# Designing a minibinder for CutA

The target is the archaeal divalent-cation tolerance protein CutA.

Target sequence: MRSGGFKSSPTIPFLVIILPEKEEFSSVLVTCGSMEKAKAIAKDLINKRLAACANIWTVDSIYRWQGEVEESPEVMMLLKVRTEDFKEVCDSIRRLHDYEVPCVVRYDIADGLDIYLRWIHDVTER

Starting binder sequence: GRQEAIALLEKSLRYLDKAKNKMQRLVNMSQTLLEKVKKADPSEIPSLRRRAEKIYRYVVERYVDPGDV

A model of the two together, with the target as the first chain:
């Protein structure tokens, strides 16, 4: 076996560095009418590998409706997803949701802990 | 008055109970308002009744067959 010696190149006129494309992840904020519905939606999305996790909490909501300021208890849910899956996530939520017009909004993740982002990728691989 | 607002919200909730499963926000809104009406100061009742009438009208127009009103 012959070792190949590496010789330094005295001139490299231009080195093009092609960086791998970063996978993009998003948080999706969803408002539900009950904890039971939020958990059902979360479990469905996670079982389908469309979401990595869901954080669920109760809120008091205040909003304009029919010219009035109304209020009611609601449940918020924050999902972690691949950005490319957002449309399918929306479609699944709409099928399961018990509002005619649910709040479903996406916030793209600009950066995060590397091992956490890798975890989102691994648990949403299909 | 108070009793009229209560009646509107209770009718709304009964219609919503019979309707399709896409109205949970209206159920929650109606229940919240009903509890407010039961406890409200008399000075608040005109506003609360107006809000109850809007909910009732919306529910009847969108989720109840005209013959069932």
């Amino acid at each position: 076996m012959r070792s190949g010696g590496f010789k330094s190149s005295p001139t490299i006129p231009f080195l093009v560095i092609i960086l791998p494309e970063k996978e993009e992840f998003s948080s999706v904020l969803v408002t539900c009418g009950s904890m039971e519905k939020a958990k059902a939606i979360a479990k469905d999305l996670i079982n389908k590998r469309l979401a990595a996790c869901a954080n669920i909490w109760t809120v008091d909501s205040i909003y304009r409706w029919q010219g009035e300021v109304e209020e009611s208890p609601e449940v918020m849910m924050l999902l972690k997803v691949r950005t490319e899956d957002f449309k399918e996530v929306c479609d699944s939520i709409r099928r399961l949701h018990d509002y005619e017009v649910p709040c479903v909004v996406r916030y793209d993740i600009a950066d995060g802990l590397d091992i956490y982002l890798r975890w989102i990728h691994d648990v949403t691989e299909r | 008055g108070r009793q009229e607002a209560i009646a509107l919200l209770e009718k709304s909730l009964r219609y919503l109970d019979k309707a399709k499963n896409k109205m949970q926000r209206l159920v929650n809104m109606s229940q919240t308002l009903l509890e407010k009406v039961k406890k409200a100061d008399p000075s608040e009742i005109p506003s609360l009744r107006r809000r109850a009438e809007k909910i009732y009208r919306y529910v009847v127009e969108r989720y109840v067959d005209p013959g069932d009103v």

All structures and binding outcomes here are computed predictions, not measurements.

## Gln24Ser

Problem: Gln24, in the binder's second helix, lies against target Gly33, Asp98 and Tyr99, with a backbone hydrogen bond to Asp98. What does serine do here?

Solution: Computed binding goes up, and the change is kept. Ser24 retains the Gly33 contact and a backbone bond while adding a side-chain hydrogen bond to Asp98. Its short hydroxyl group probably suits that carboxylate, though contacts also shift in the neighboring binder loop.

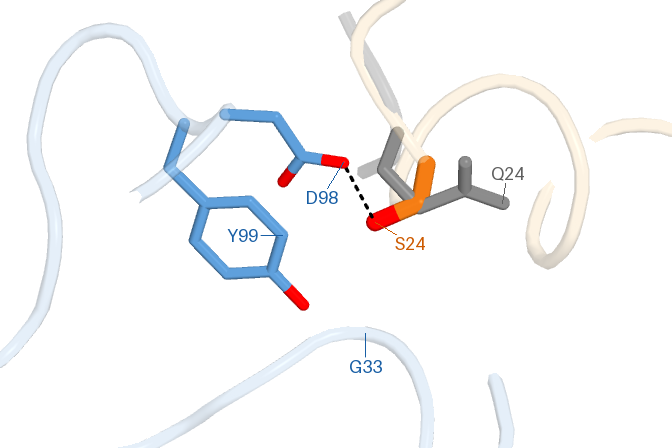
Gln24Ser with target Gly33, Asp98 and Tyr99, showing the old side chain in gray, the new in orange and target residues in blue. Each close-up shows one of several predicted models, with close polar atoms joined by dashes; the text counts only contacts that most of the models share.

## Arg51His

Problem: In the binder's third helix, Arg51 rests against target Glu68 and forms a salt bridge with Glu70. How does histidine compare?

Solution: It is predicted to diminish binding. His51 touches both glutamates, but a hydrogen bond replaces the salt bridge, and binder Lys36 and Arg50 lose their bridges too. A mostly neutral ring likely suits this acidic patch less well.

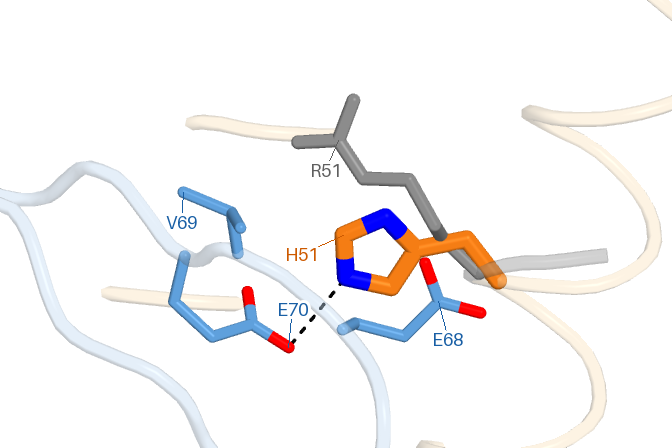
Arg51His beside target Glu68, Val69 and Glu70.

## Asn28Ile

Problem: Binder Asn28, in the second helix, hydrogen-bonds to the target backbone at Gly33 and Pro73. What happens with isoleucine?

Solution: Computed binding goes down. Ile28 still touches Gly33, but a hydrocarbon side chain cannot make those hydrogen bonds, which probably explains the loss.

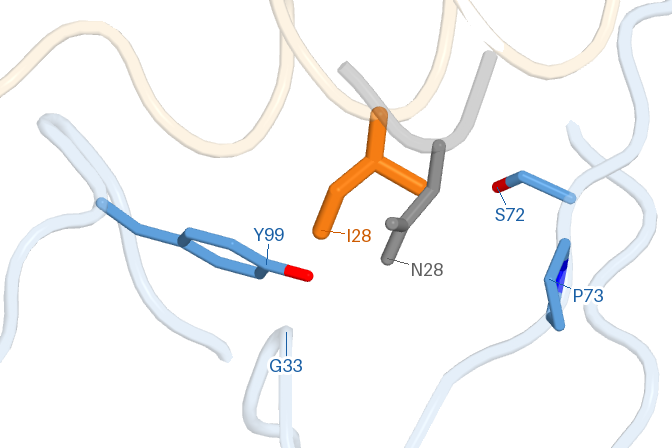
Asn28Ile with target Gly33, Ser72, Pro73 and Tyr99.

## Arg51Glu

Problem: Binder Arg51 offers a positive charge to target Glu68 and Glu70. What if it becomes glutamate?

Solution: Computed binding goes down sharply. The variant cannot be placed reliably on the target, so its contacts are unknown. Repulsion between like charges is the likely cause.

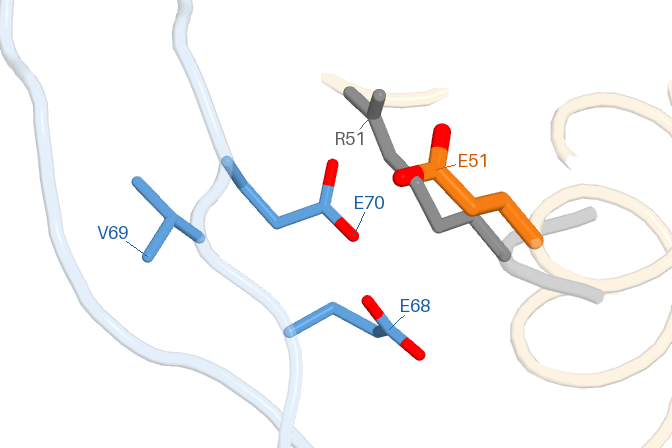
Arg51Glu with target Glu68, Val69 and Glu70.

## Met29Leu

Problem: From the binder's second helix, Met29 nestles against target Tyr63, Trp65 and Glu70. How does leucine fare?

Solution: The change is predicted to diminish binding. Leu29 keeps Trp65 and Glu70 but misses target Tyr63, and binder Thr32 loses contact with target Glu71. Methionine's longer, flexible chain seems to span this aromatic surface better.

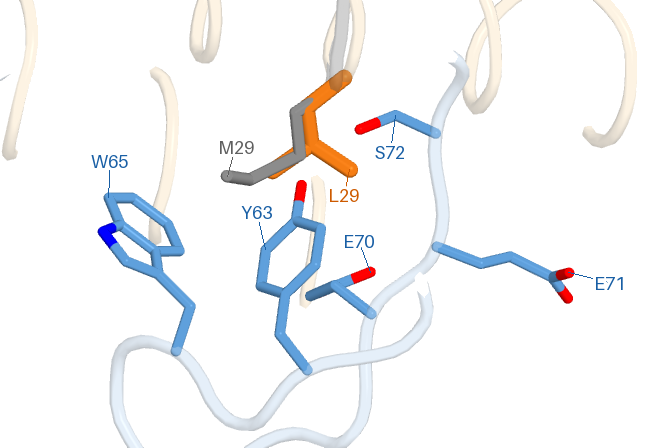
Met29Leu among target Tyr63, Trp65, Glu70, Glu71 and Ser72.

## Ile55Val

Problem: Ile55, in the binder's third helix, leans on target Trp65. What is the effect of valine, one carbon smaller?

Solution: Computed binding is about the same, and the best design so far keeps isoleucine. Val55 also reaches Trp65, suggesting that the extra carbon contributes little.

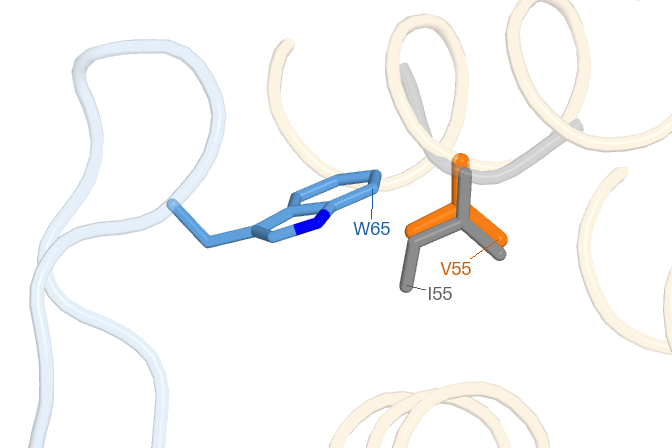
Ile55Val next to target Trp65.

## Lys54Arg

Problem: Binder Lys54, in the third helix, lies along target Gln66 and Glu68, hydrogen-bonding to the former's backbone and forming a salt bridge with the latter. What does arginine do?

Solution: Computed binding goes down. Arg54 preserves both polar interactions but no longer packs against Gln66, while binder Tyr58 and Tyr63 gain contacts. The bulkier tip may fit less well, but the contacts give no clear explanation.

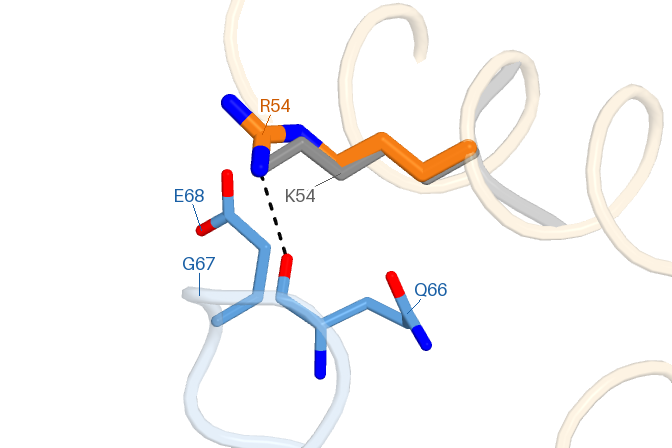
Lys54Arg beside target Gln66, Gly67 and Glu68.

## Lys54Met

Problem: Binder Lys54 engages target Gln66 and Glu68 through its amino group. How does methionine, similar in shape but uncharged, compare?

Solution: Methionine is predicted to diminish binding. Met54 only grazes target Trp65 and Gln66, and losing the salt bridge and hydrogen bond is the probable cost.

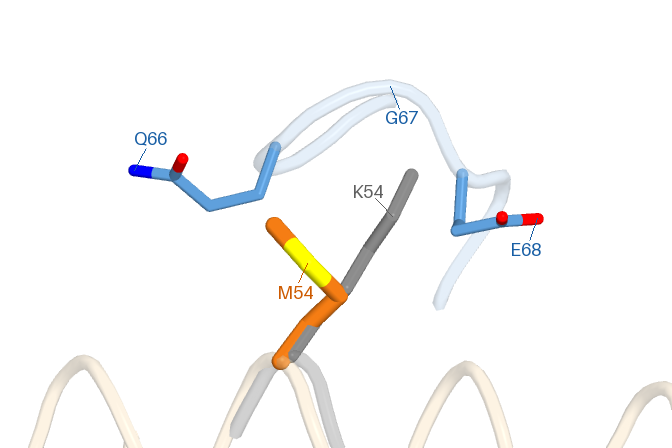
Lys54Met beside target Gln66, Gly67 and Glu68.

## Lys22Asn

Problem: In the best design so far, loop residue Lys22 just brushes target Asp98. What happens with asparagine?

Solution: Computed binding goes down. Asn22 is similarly peripheral, but binder Met23 loses packing against target Glu100, as does binder Arg25 against target Tyr63. The effect may therefore be indirect, through the loop's position.

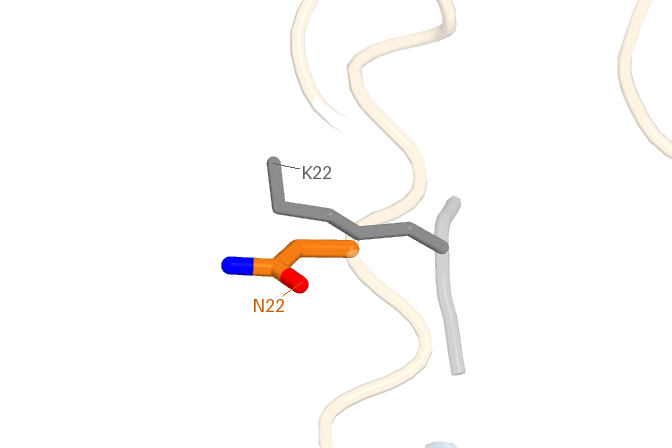
Lys22Asn, with no target residue near enough to be drawn.

## Arg25Trp

Problem: Arg25, in the binder's second helix, contacts target Tyr63 and Tyr99 and forms a salt bridge with Glu74. How does tryptophan fare there?

Solution: It is predicted to diminish binding greatly, and no trustworthy bound arrangement emerges. Tryptophan cannot form the salt bridge, and its rigid rings may not fit where arginine's flexible chain does.

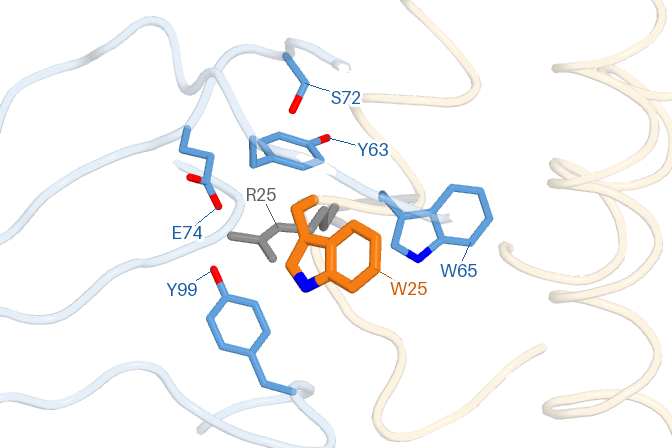
Arg25Trp with target Tyr63, Trp65, Ser72, Glu74 and Tyr99.

## Tyr58His

Problem: Binder Tyr58, in the third helix, sits against target Trp65 and hydrogen-bonds to Glu100. What does histidine do here?

Solution: The change is predicted to boost binding, and it joins Ser24 in the best design so far. His58 keeps both interactions and adds a hydrogen bond to target Gln66, while binder Tyr63 gains one to Glu100. A compact ring with two nitrogens plausibly combines packing and polar bonding well.

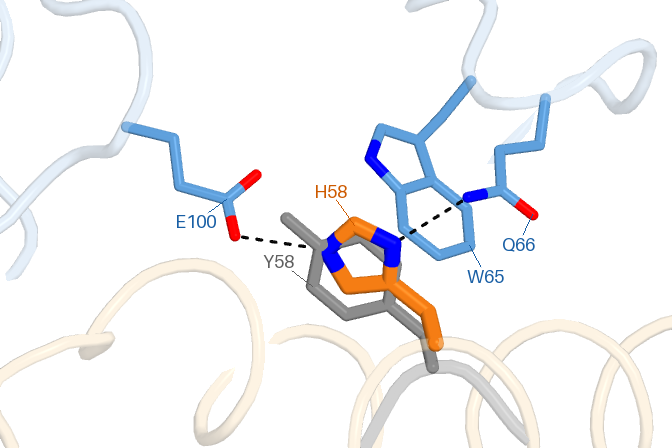
Tyr58His with target Trp65, Gln66 and Glu100.

## His58Asn

Problem: Binder His58 now touches target Trp65 and hydrogen-bonds to Gln66 and Glu100. How does asparagine, also polar, compare?

Solution: Computed binding goes down steeply. Asn58 still touches Trp65, but its hydrogen bonds are gone, as is the one from binder Tyr63 to Glu100. Asparagine probably lacks the reach or geometry to link these partners.

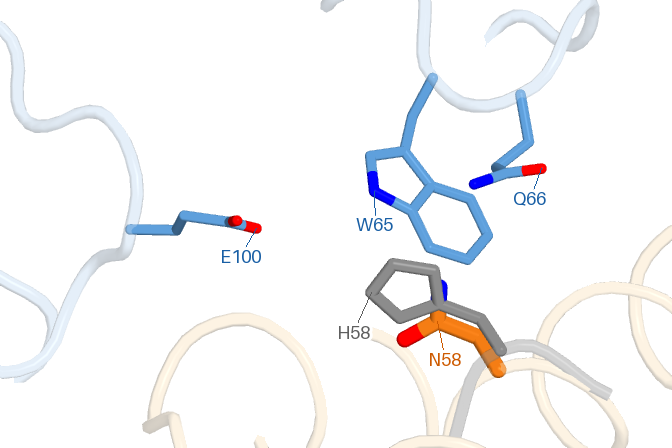
His58Asn with target Trp65, Gln66 and Glu100.

## Ser24Asn

Problem: Binder Ser24 touches target Gly33 and bonds to Asp98 through both backbone and side chain. What if it becomes asparagine?

Solution: This change is predicted to diminish binding. Asn24 rests on Asp98 without the hydrogen bonds or the Gly33 contact. Since glutamine also trails serine, the site seems to prefer a small hydroxyl to a larger amide.

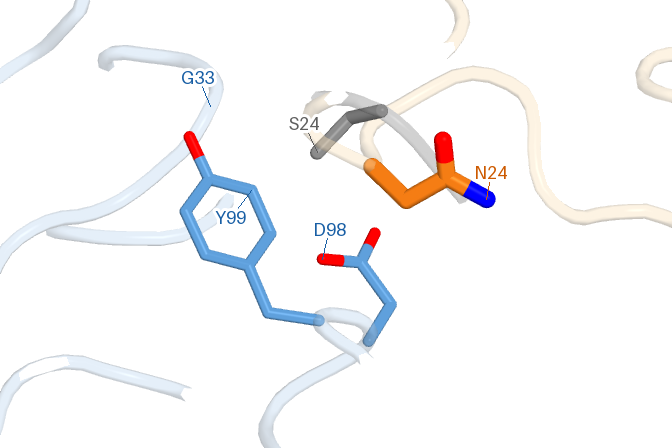
Ser24Asn near target Gly33, Asp98 and Tyr99.

## Lys22Arg

Problem: Binder Lys22 makes only glancing contact with target Asp98. What is the effect of arginine?

Solution: Computed binding is essentially unchanged, so lysine stays. Arg22 likewise only skims Asp98. Taken with the asparagine variant, this hints that length or positive charge matters here even without close contact.

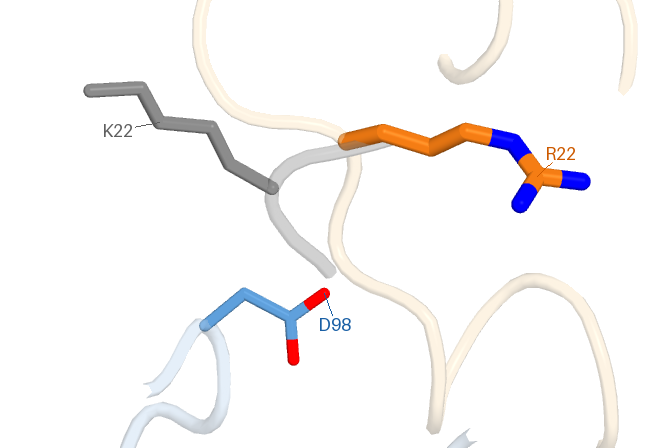
Lys22Arg near target Asp98.

## Met23Asn

Problem: In the best design so far, loop residue Met23 lightly touches target Asp98 and Glu100. How does asparagine fare?

Solution: Computed binding goes up, and the change is carried forward. Asn23 itself only grazes target Asp98, Tyr99 and Glu100, but binder Asn21 gains a hydrogen bond to the Asp98 backbone. The benefit may come from a better-seated loop.

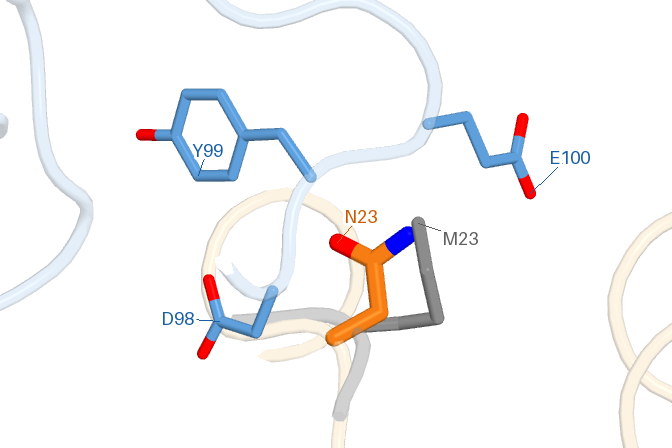
Met23Asn with target Asp98, Tyr99 and Glu100.

## Asn28Ile alongside Asn23 and His58

Problem: Binder Asn28 still hydrogen-bonds to the backbone of target Gly33 and Pro73. What does isoleucine do with Asn23 and His58 now in the binder?

Solution: Again it is predicted to diminish binding. Ile28 touches target Gly33, Ser72 and Glu74, but the hydrogen bonds disappear. Binder Asn21 also loses its bond to target Asp98, and binder Thr32 its contact with target Glu71. The wider packing apparently cannot compensate.

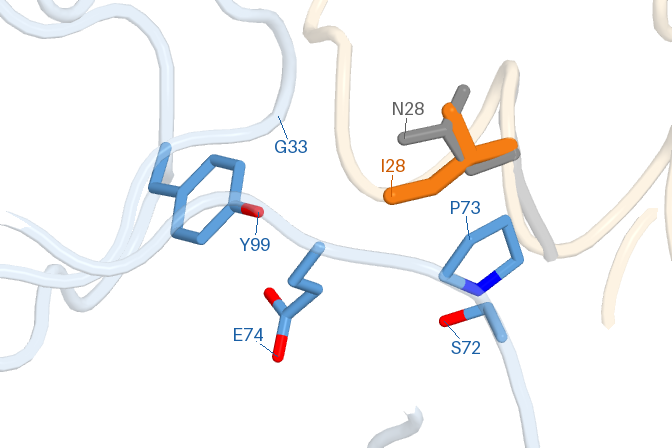
Asn28Ile with target Gly33, Ser72, Pro73, Glu74 and Tyr99.

## The final design

The best design overall carries Met23Asn/Gln24Ser/Tyr58His, which together are predicted to boost binding greatly over the start. Its interface is modelled with confidence.

Final binder sequence: GRQEAIALLEKSLRYLDKAKNKNSRLVNMSQTLLEKVKKADPSEIPSLRRRAEKIYRHVVERYVDPGDV

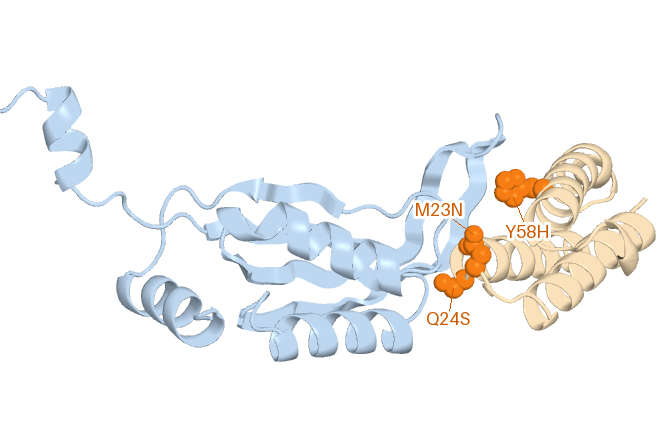
The final complex, with the target in pale blue, the binder in pale orange and side chains that differ from the start as orange spheres.

## What CutA wants from a binder

The predictions favor positive side chains facing the glutamates on the target's strands: binder Arg25 at Glu74, Arg51 at Glu70 and Lys54 at Glu68. Binder Lys36, Arg50 and Arg62 add salt bridges in the final model, although no variant tests them.

Around target Trp65, they favor hydrophobic packing from binder Met29 and either isoleucine or valine at position 55, with the untested Leu26 alongside. Histidine is preferred at position 58, where it touches that tryptophan while bonding to target Gln66 and Glu100.

Near target Gly33 and Asp98, small polar binder residues do best: Ser24 and Asn28 for direct hydrogen bonds, and Asn23 perhaps for loop shape. Position 22 accepts lysine or arginine.

The binder changes most worth avoiding, by predicted binding, are a negative charge at 51, tryptophan at 25 and asparagine at 58. Smaller penalties follow from trading hydrogen-bonding side chains at 28 or 54 for hydrophobic ones, and even from swaps as conservative as Met29Leu and Lys54Arg.